Interviewer: The target is a PadR family transcriptional regulator from Halobacteriales: MTPVPGRPEKSEEDRDGGVTVEMLYRELSGENSSVEEPQSPEHLLEAVSDALFPSERVDLDESVVKGNLEAVLLALVATQDRNTHGKGLMETLSTSFGADFSPGTVYPCLHDLEDEGCLETRELVRTKEYAVHDEDLSREHIEAAAQQHLALGAFLKRVSDNL

The starting minibinder is: SLEEKEDELEDLRDEYLEEYKKKHGYDGWDEVDFDEEGAKLMLEAFDAVKELLPELSIEEAKEEYREIVEEALA

Predicted starting complex, target first:
């Protein structure tokens, strides 16, 4: 917790608040992630939002979710305890992300993840449930998406700070 | 806008996928084989036409999509 030298233009708005590049890196690295209990996708989203945006709630746009849908679905399968069949995953997208996608958008993504080896299916009587198959490959998939957004966010934040 | 064009093209893709599902007797989306040539074509045509959306009007894009899919299914 060293003071940052060279913060020359303190304004009241700057003191209270923005997301910093350090905060973004901390979320990527998992340093804020000391919770030992399993968390639902909704609780994880709330915790991240509170950590990054303590003064103002920021929700993900549907277009951001859609543009990263494979990584999001993989993350849901990895964190959701139940209802990891296609309909259940679509319900979580709707309720936790506010994203109402059609089956023609969601199911091909799930099948691509299975074809890539990240997911596997377990056939039940009337439904297929998805589970993580290759944990290392799945981690790489999720991390790649996270790194893209961290890089863009950090770039935009630095531009914003220098206006 | 480009997002609005893409949404309309998705609606068209979804109409074809619904008819495909019905024609093959699938009861639910989890039964659909998206690697089967008909469904796969509908998805691949969408991706191909989507890349042209900056250059095409939505009506041109829908016509291109229909031509690709209907010619191949004939």
């Amino acid at each position: 917790m060293t003071p940052v030298p060279g913060r020359p233009e303190k304004s009241e708005e700057d003191r209270d608040g923005g997301v910093t590049v350090e905060m973004l890196y901390r979320e990527l690295s998992g340093e804020n992630s000391s919770v030992e209990e399993p968390q639902s996708p909704e609780h994880l989203l709330e915790a991240v939002s509170d950590a990054l945006f303590p003064s103002e709630r920021v929700d993900l746009d549907e277009s951001v979710v859609k543009g990263n849908l494979e990584a999001v679905l993989l993350a849901l399968v990895a964190t959701q305890d139940r209802n990891t069949h296609g309909k259940g995953l679509m319900e979580t997208l709707s309720t936790s992300f506010g994203a109402d996608f059609s089956p023609g958008t969601v199911y091909p993504c799930l099948h691509d993840l299975e074809d890539e080896g990240c997911l596997e299916t377990r056939e039940l009587v009337r439904t297929k449930e998805y589970a993580v198959h290759d944990e290392d490959l799945s981690r790489e998939h999720i991390e790649a998406a996270a790194q893209q957004h961290l890089a863009l966010g950090a770039f935009l934040k630095r531009v914003s700070d220098n206006l | 806008s480009l997002e609005e064009k893409e949404d309309e093209l998705e609606d068209l893709r979804d109409e074809y996928l619904e008819e495909y599902k019905k024609k093959h007797g699938y009861d639910g989306w989890d039964e659909v084989d998206f690697d089967e040539e008909g469904a796969k074509l509908m998805l691949e045509a969408f991706d191909a036409v989507k890349e042209l959306l900056p250059e095409l009007s939505i009506e041109e894009a829908k016509e291109e999509y229909r031509e690709i899919v209907e010619e191949a299914l004939a």

Designer: All structures and binding outcomes here are computed, and none is measured.

Interviewer: R13F/L17K/D30S/F34Y: gain, loss, or wash?

Designer: A predicted loss, with no reliable pose. The binder's Arg13 packs on target Gly104 and hydrogen-bonds to Thr105. Phenylalanine cannot make that bond, though any of the four changes could be responsible.

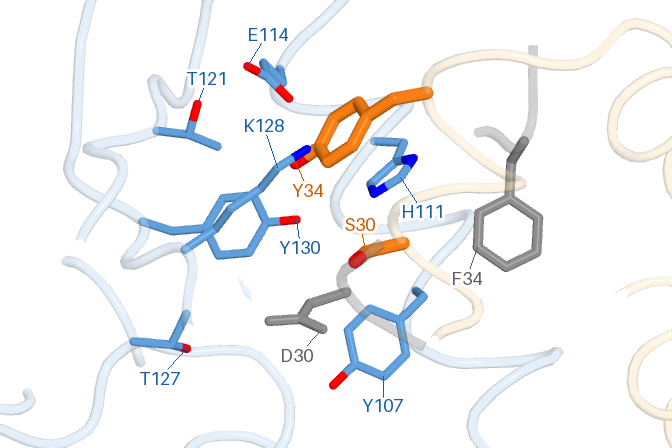
F34Y/D30S overlaid on the parent pose near target Tyr107, His111 and Lys128, with old side chains gray, new ones orange and target residues blue. Dashes in these pictures mark polar contacts in a single prediction; the description keeps to bonds found in a majority of the models.

Interviewer: Does W29V improve on the parent sequence?

Designer: No, predicted binding declines, and the pose becomes uncertain. The binder's loop residue Trp29 rests on target Pro103 and Tyr107, and valine is probably too small to cover both rings.

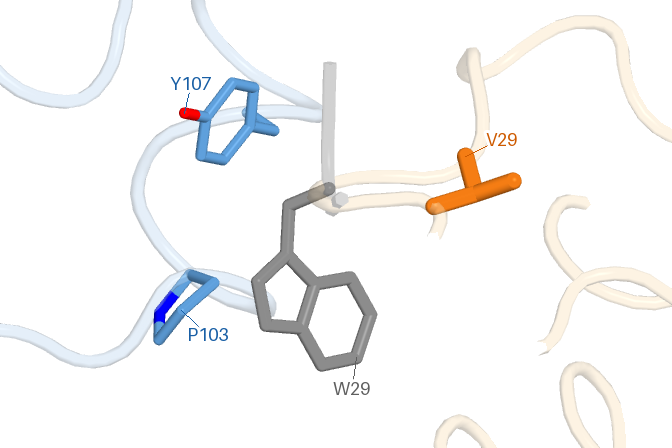
W29V overlaid on the parent pose beside target Pro103 and Tyr107.

Interviewer: Is D30T/F34S bad news?

Designer: Yes, it is predicted to bind worse, with no dependable pose. The binder's Asp30 only grazes the target, while Phe34 lies against target Tyr107 and His111, so losing that ring is the likelier cause.

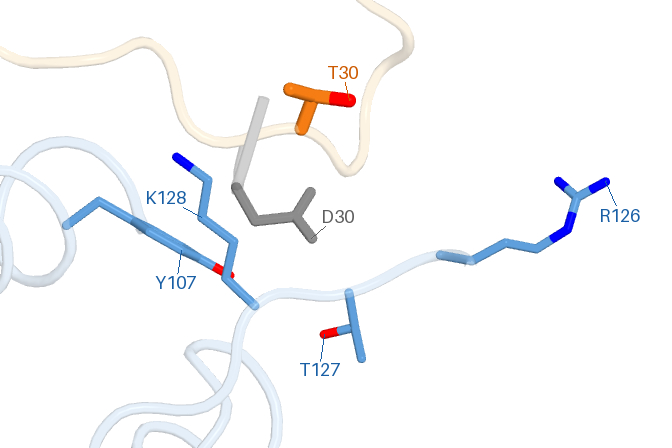
D30T overlaid on the parent pose near target Tyr107, Arg126 and Lys128.

Interviewer: Any penalty from L17S?

Designer: Yes, a predicted penalty, with the placement unresolved. Leu17, in the binder's first helix, just brushes target Gly104, which hardly explains it. Serine may support that helix less well.

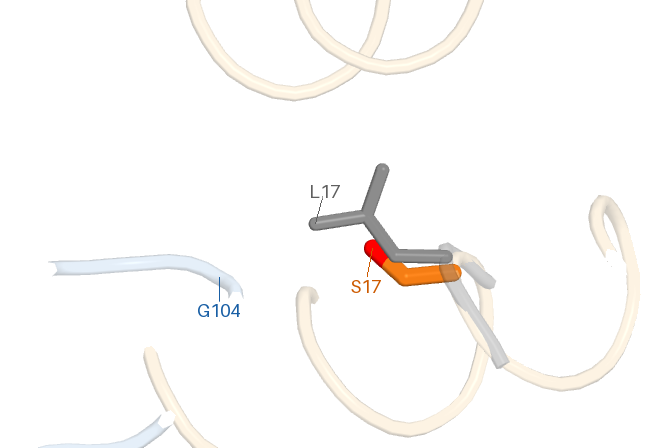
L17S overlaid on the parent pose near target Gly104.

Interviewer: Gain, loss, or wash for E10R?

Designer: A computed loss, without a convincing pose. The binder's Glu10 forms a salt bridge with target Lys66, and arginine presumably turns attraction into repulsion.

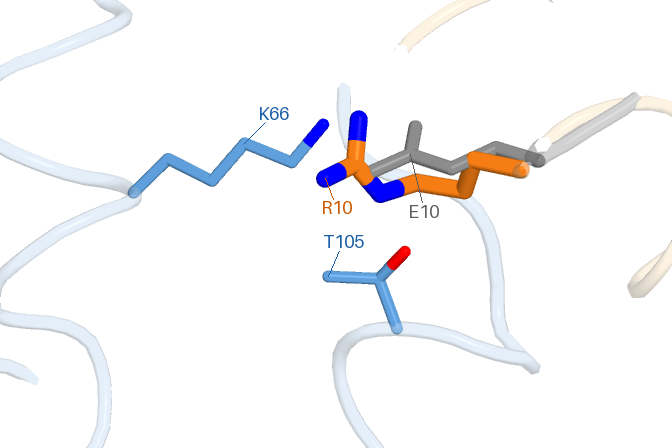
E10R overlaid on the parent pose near target Lys66 and Thr105.

Interviewer: Does D30E improve binding?

Designer: Yes, predicted binding improves greatly, and this becomes the parent sequence. The binder's Asp30 skims the target, whereas Glu30 packs against target Tyr107 and Lys128, probably because it reaches one carbon farther. Binder Glu6 also replaces Asp7 in a salt bridge to target Lys66, while binder Glu3 nears the like-charged target Glu62.

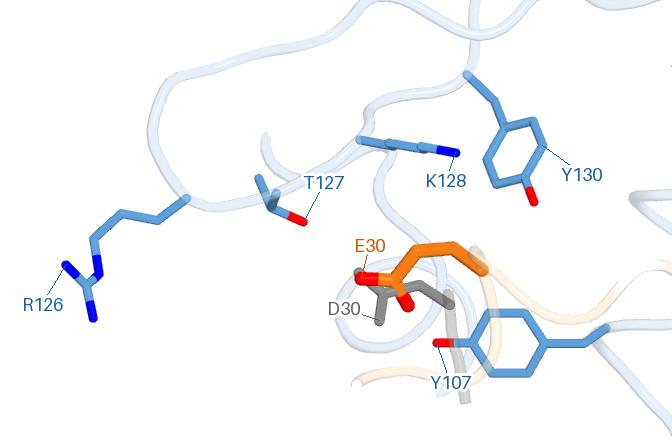
D30E beside target Tyr107, Arg126 and Lys128.

Interviewer: Is F34W/E71K bad news?

Designer: No, the prediction is good news, and both carry forward. The binder's Trp34 meets the same target residues as Phe34, namely Tyr107, Pro108 and His111, perhaps covering them more fully. Lys71 makes no lasting contact, but their effects cannot be separated. Binder Glu3 leaves target Glu62, and binder Glu30 stops packing on target Lys128.

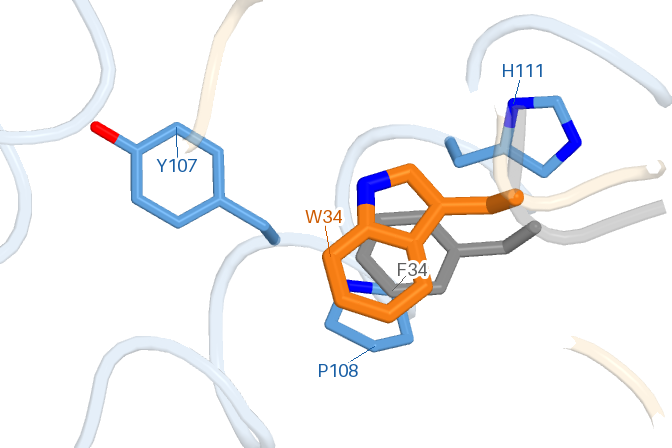
F34W beside target Tyr107, Pro108 and His111.

Interviewer: Any penalty from E10W/R13L/W34F?

Designer: Yes, a large predicted penalty, in a different pose. The binder's Trp10 takes over the target patch around Tyr107, Pro108 and His111, Phe34 moves to target Met90 and Pro103, and Leu13 loses touch. The new packing apparently cannot repay the lost salt bridge at binder position 10 and hydrogen bond at 13.

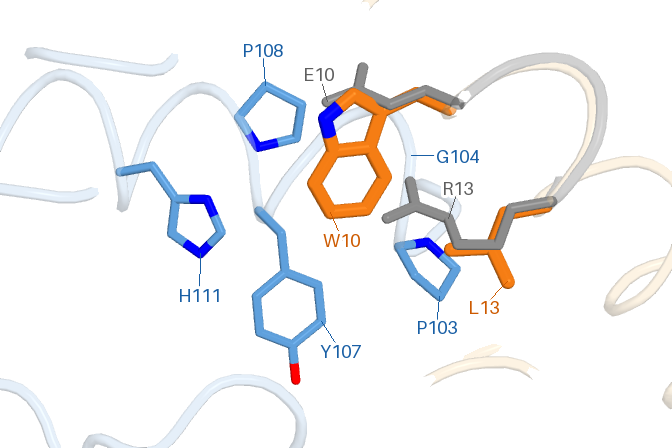
E10W/R13L, with the old binder overlaid on the new pose, near target Pro103, Tyr107 and His111.

Interviewer: E31T/E55I/E70D: gain, loss, or wash?

Designer: A predicted gain, so all three stay. None of these binder positions touches the target consistently, before or after, so the contacts leave it unexplained.

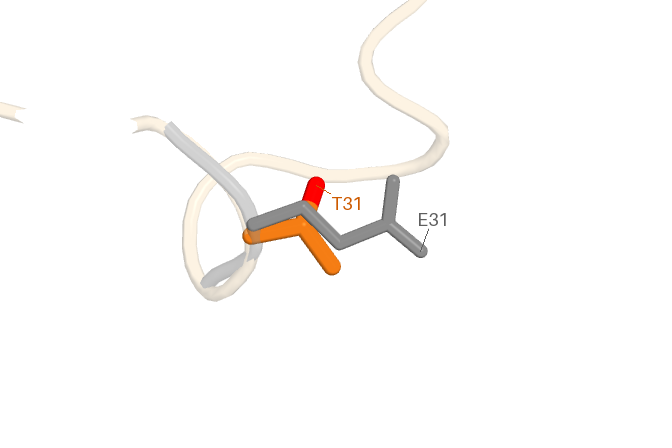
E31T, with no target residue close enough to draw.

Interviewer: Does K21M/H24N/M42I/E64K bind better than the parent sequence?

Designer: Yes, by prediction, and it becomes the new parent. These positions make no steady target contact either way, yet binder Trp29 adds packing on target Gly104, and binder Glu30 settles against target Tyr107. The changes may help position the loop indirectly.

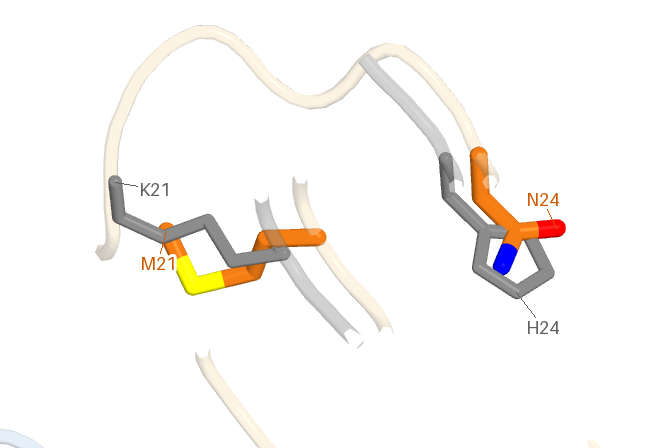
K21M/H24N, with no target residue close enough to draw.

Interviewer: Is E3V/D7N/L17A/L43F bad news?

Designer: Yes, very bad news in the prediction. In the binder's second helix, Leu43 packs on target Pro108, and Phe43 also reaches Gly104, possibly crowding it. Binder positions 7 and 17 lose their light contacts with target Lys66 and Gly104. No single change can be blamed.

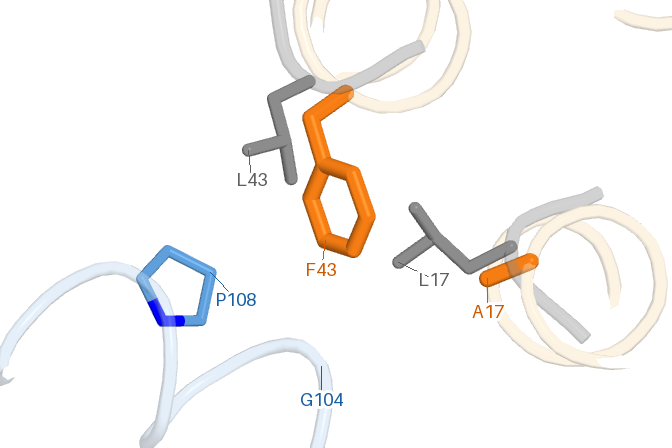
L43F/L17A near target Gly104 and Pro108.

Interviewer: Any penalty from E10W/D35K/L43M?

Designer: Yes, a heavy computed penalty, and no trustworthy pose. Lysine at binder position 35 might ease Asp35's repulsion with target Asp115, but replaces a hydrogen-bond partner of target His111. The binder also gives up Glu10's salt bridge and alters the side chain against target Pro108.

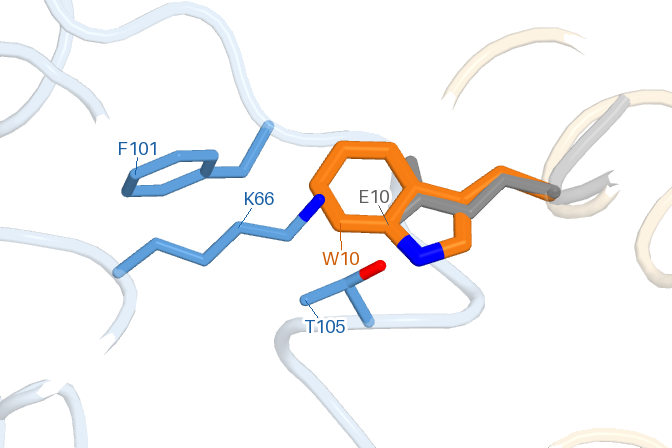
E10W overlaid on the parent pose near target Lys66, Phe101 and Thr105.

Interviewer: Gain, loss, or wash for E3D/D7E/E30I/V32A?

Designer: A large predicted loss, with the pose in doubt. Of these binder residues, only Glu30 packs on the target, at Tyr107. Branched, nonpolar isoleucine may suit that spot poorly, though it is not tested alone.

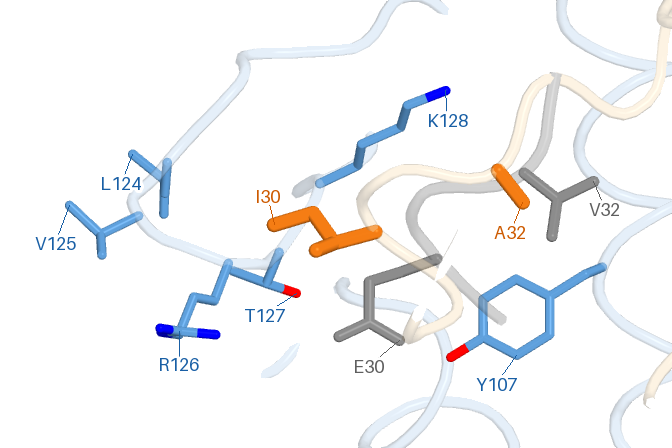
E30I/V32A overlaid on the parent pose near target Tyr107, Arg126 and Lys128.

Interviewer: Does E10D/R13S/E30D improve binding?

Designer: No, predicted binding falls sharply. All three binder side chains get shorter. Asp10 hydrogen-bonds to target Ser102 instead of pairing with Lys66, and Ser13 loses Arg13's contacts with target Ser102, Gly104 and Thr105. Asp30 still packs on target Tyr107, so I suspect lost reach in the first helix.

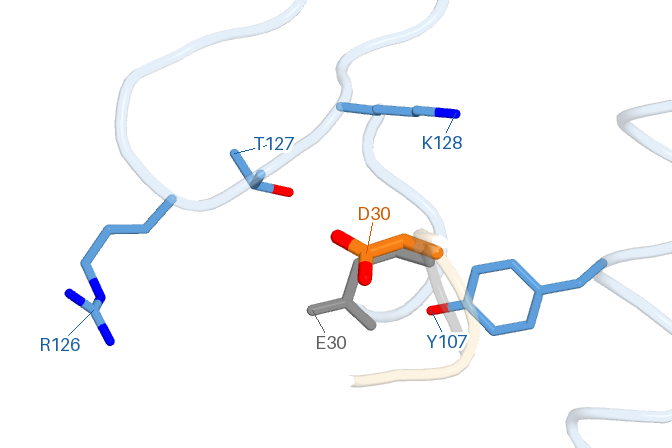
E30D beside target Tyr107, Arg126 and Lys128.

Interviewer: Is E30D/W34M/D35N/E67R bad news?

Designer: Yes, it is predicted to be far worse, despite new hydrogen bonds. The binder's Asp30 bonds to target Tyr107 and Thr127, and Asn35 to target Asp115 instead of His111. Binder Met34 keeps target Pro108 and His111, adding a backbone bond to the latter, but loses Tyr107. That missing aromatic packing may outweigh the additions.

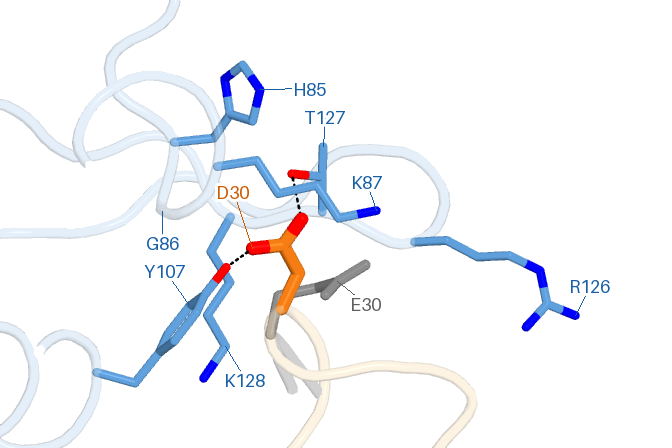
E30D near target Tyr107, Thr127 and Lys128.

Interviewer: Any penalty from R13S/L17S?

Designer: Yes, a large predicted one, and the binder sits differently. Its Ser13 keeps none of arginine's contacts, and Ser17 grazes target Pro103 rather than Gly104. L17S already hurts alone, so the blame may be shared.

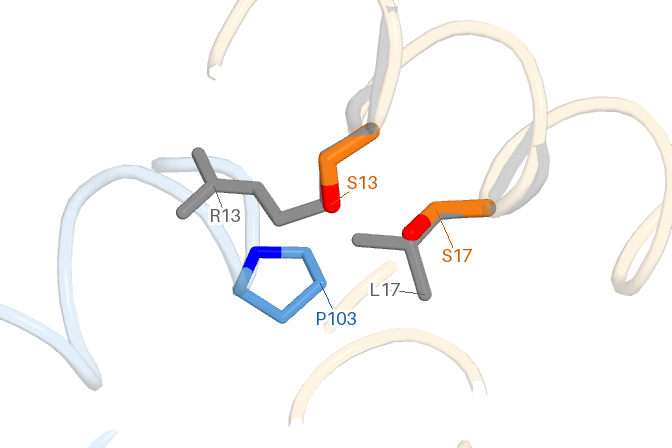
R13S/L17S, with the old binder overlaid on the new pose, near target Pro103.

Interviewer: E10Y/R13K/D27E/L43F: gain, loss, or wash?

Designer: A steep predicted loss, with no credible pose. The binder's Tyr10 lacks the charge to pair with target Lys66, and Phe43 adds bulk where leucine meets target Pro108. Binder Lys13 stays positive but may not reproduce arginine's bonds to target Ser102 and Thr105.

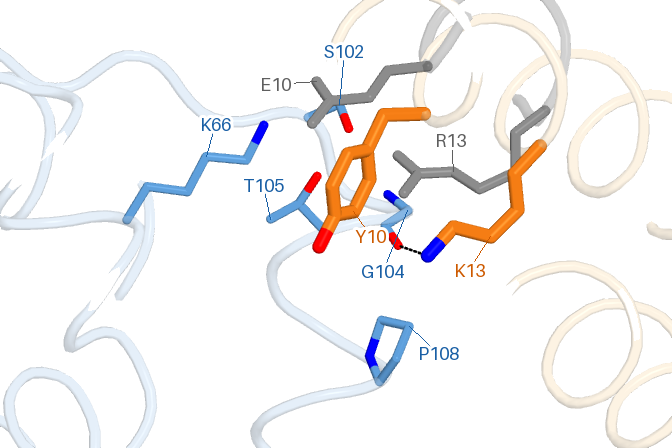
R13K/E10Y overlaid on the parent pose near target Lys66, Ser102 and Thr105.

Interviewer: Which design comes out best?

Designer: The one combining K21M/H24N/D30E/E31T/F34W/M42I/E55I/E64K/E70D/E71K has a confidently modelled interface and is predicted to bind far better than the start: SLEEKEDELEDLRDEYLEEYMKKNGYDGWETVDWDEEGAKLILEAFDAVKELLPILSIEEAKEKYREIVDKALA

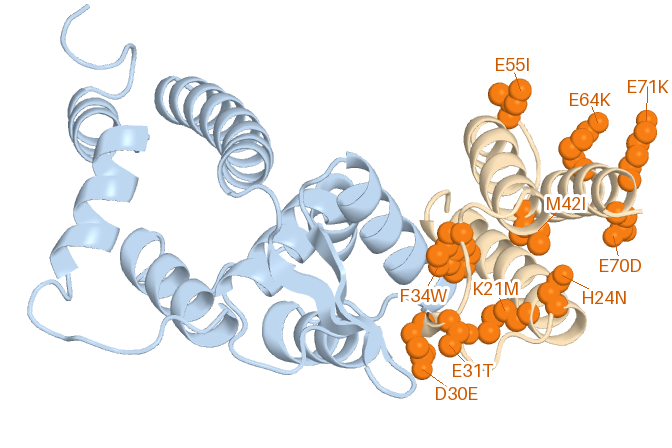
The final complex, with the target pale blue, the binder pale orange and side chains that differ from the start as orange spheres.

Interviewer: What does this target want from a binder?

Designer: In the binder's first helix, the predictions favor Glu6 and Glu10 facing target Lys66, Arg13 bonding to target Ser102 and Thr105, and Asp14 bonding to target Ser102. In the binder's loop, they favor large aromatics, with Trp29 over target Pro103, Gly104 and Tyr107, and Trp34 over target Tyr107, Pro108 and His111. Binder Glu30 supplies the reach to target Tyr107, binder Asp35 bonds to target His111, and binder Leu43 covers target Pro108.

They disfavor a positive charge at binder position 10, a small side chain at 29, and serine at 17. Variants replacing the binder's Arg13, Asp35 or Leu43, or shrinking its ring at 34, also fare worse, though always alongside other changes.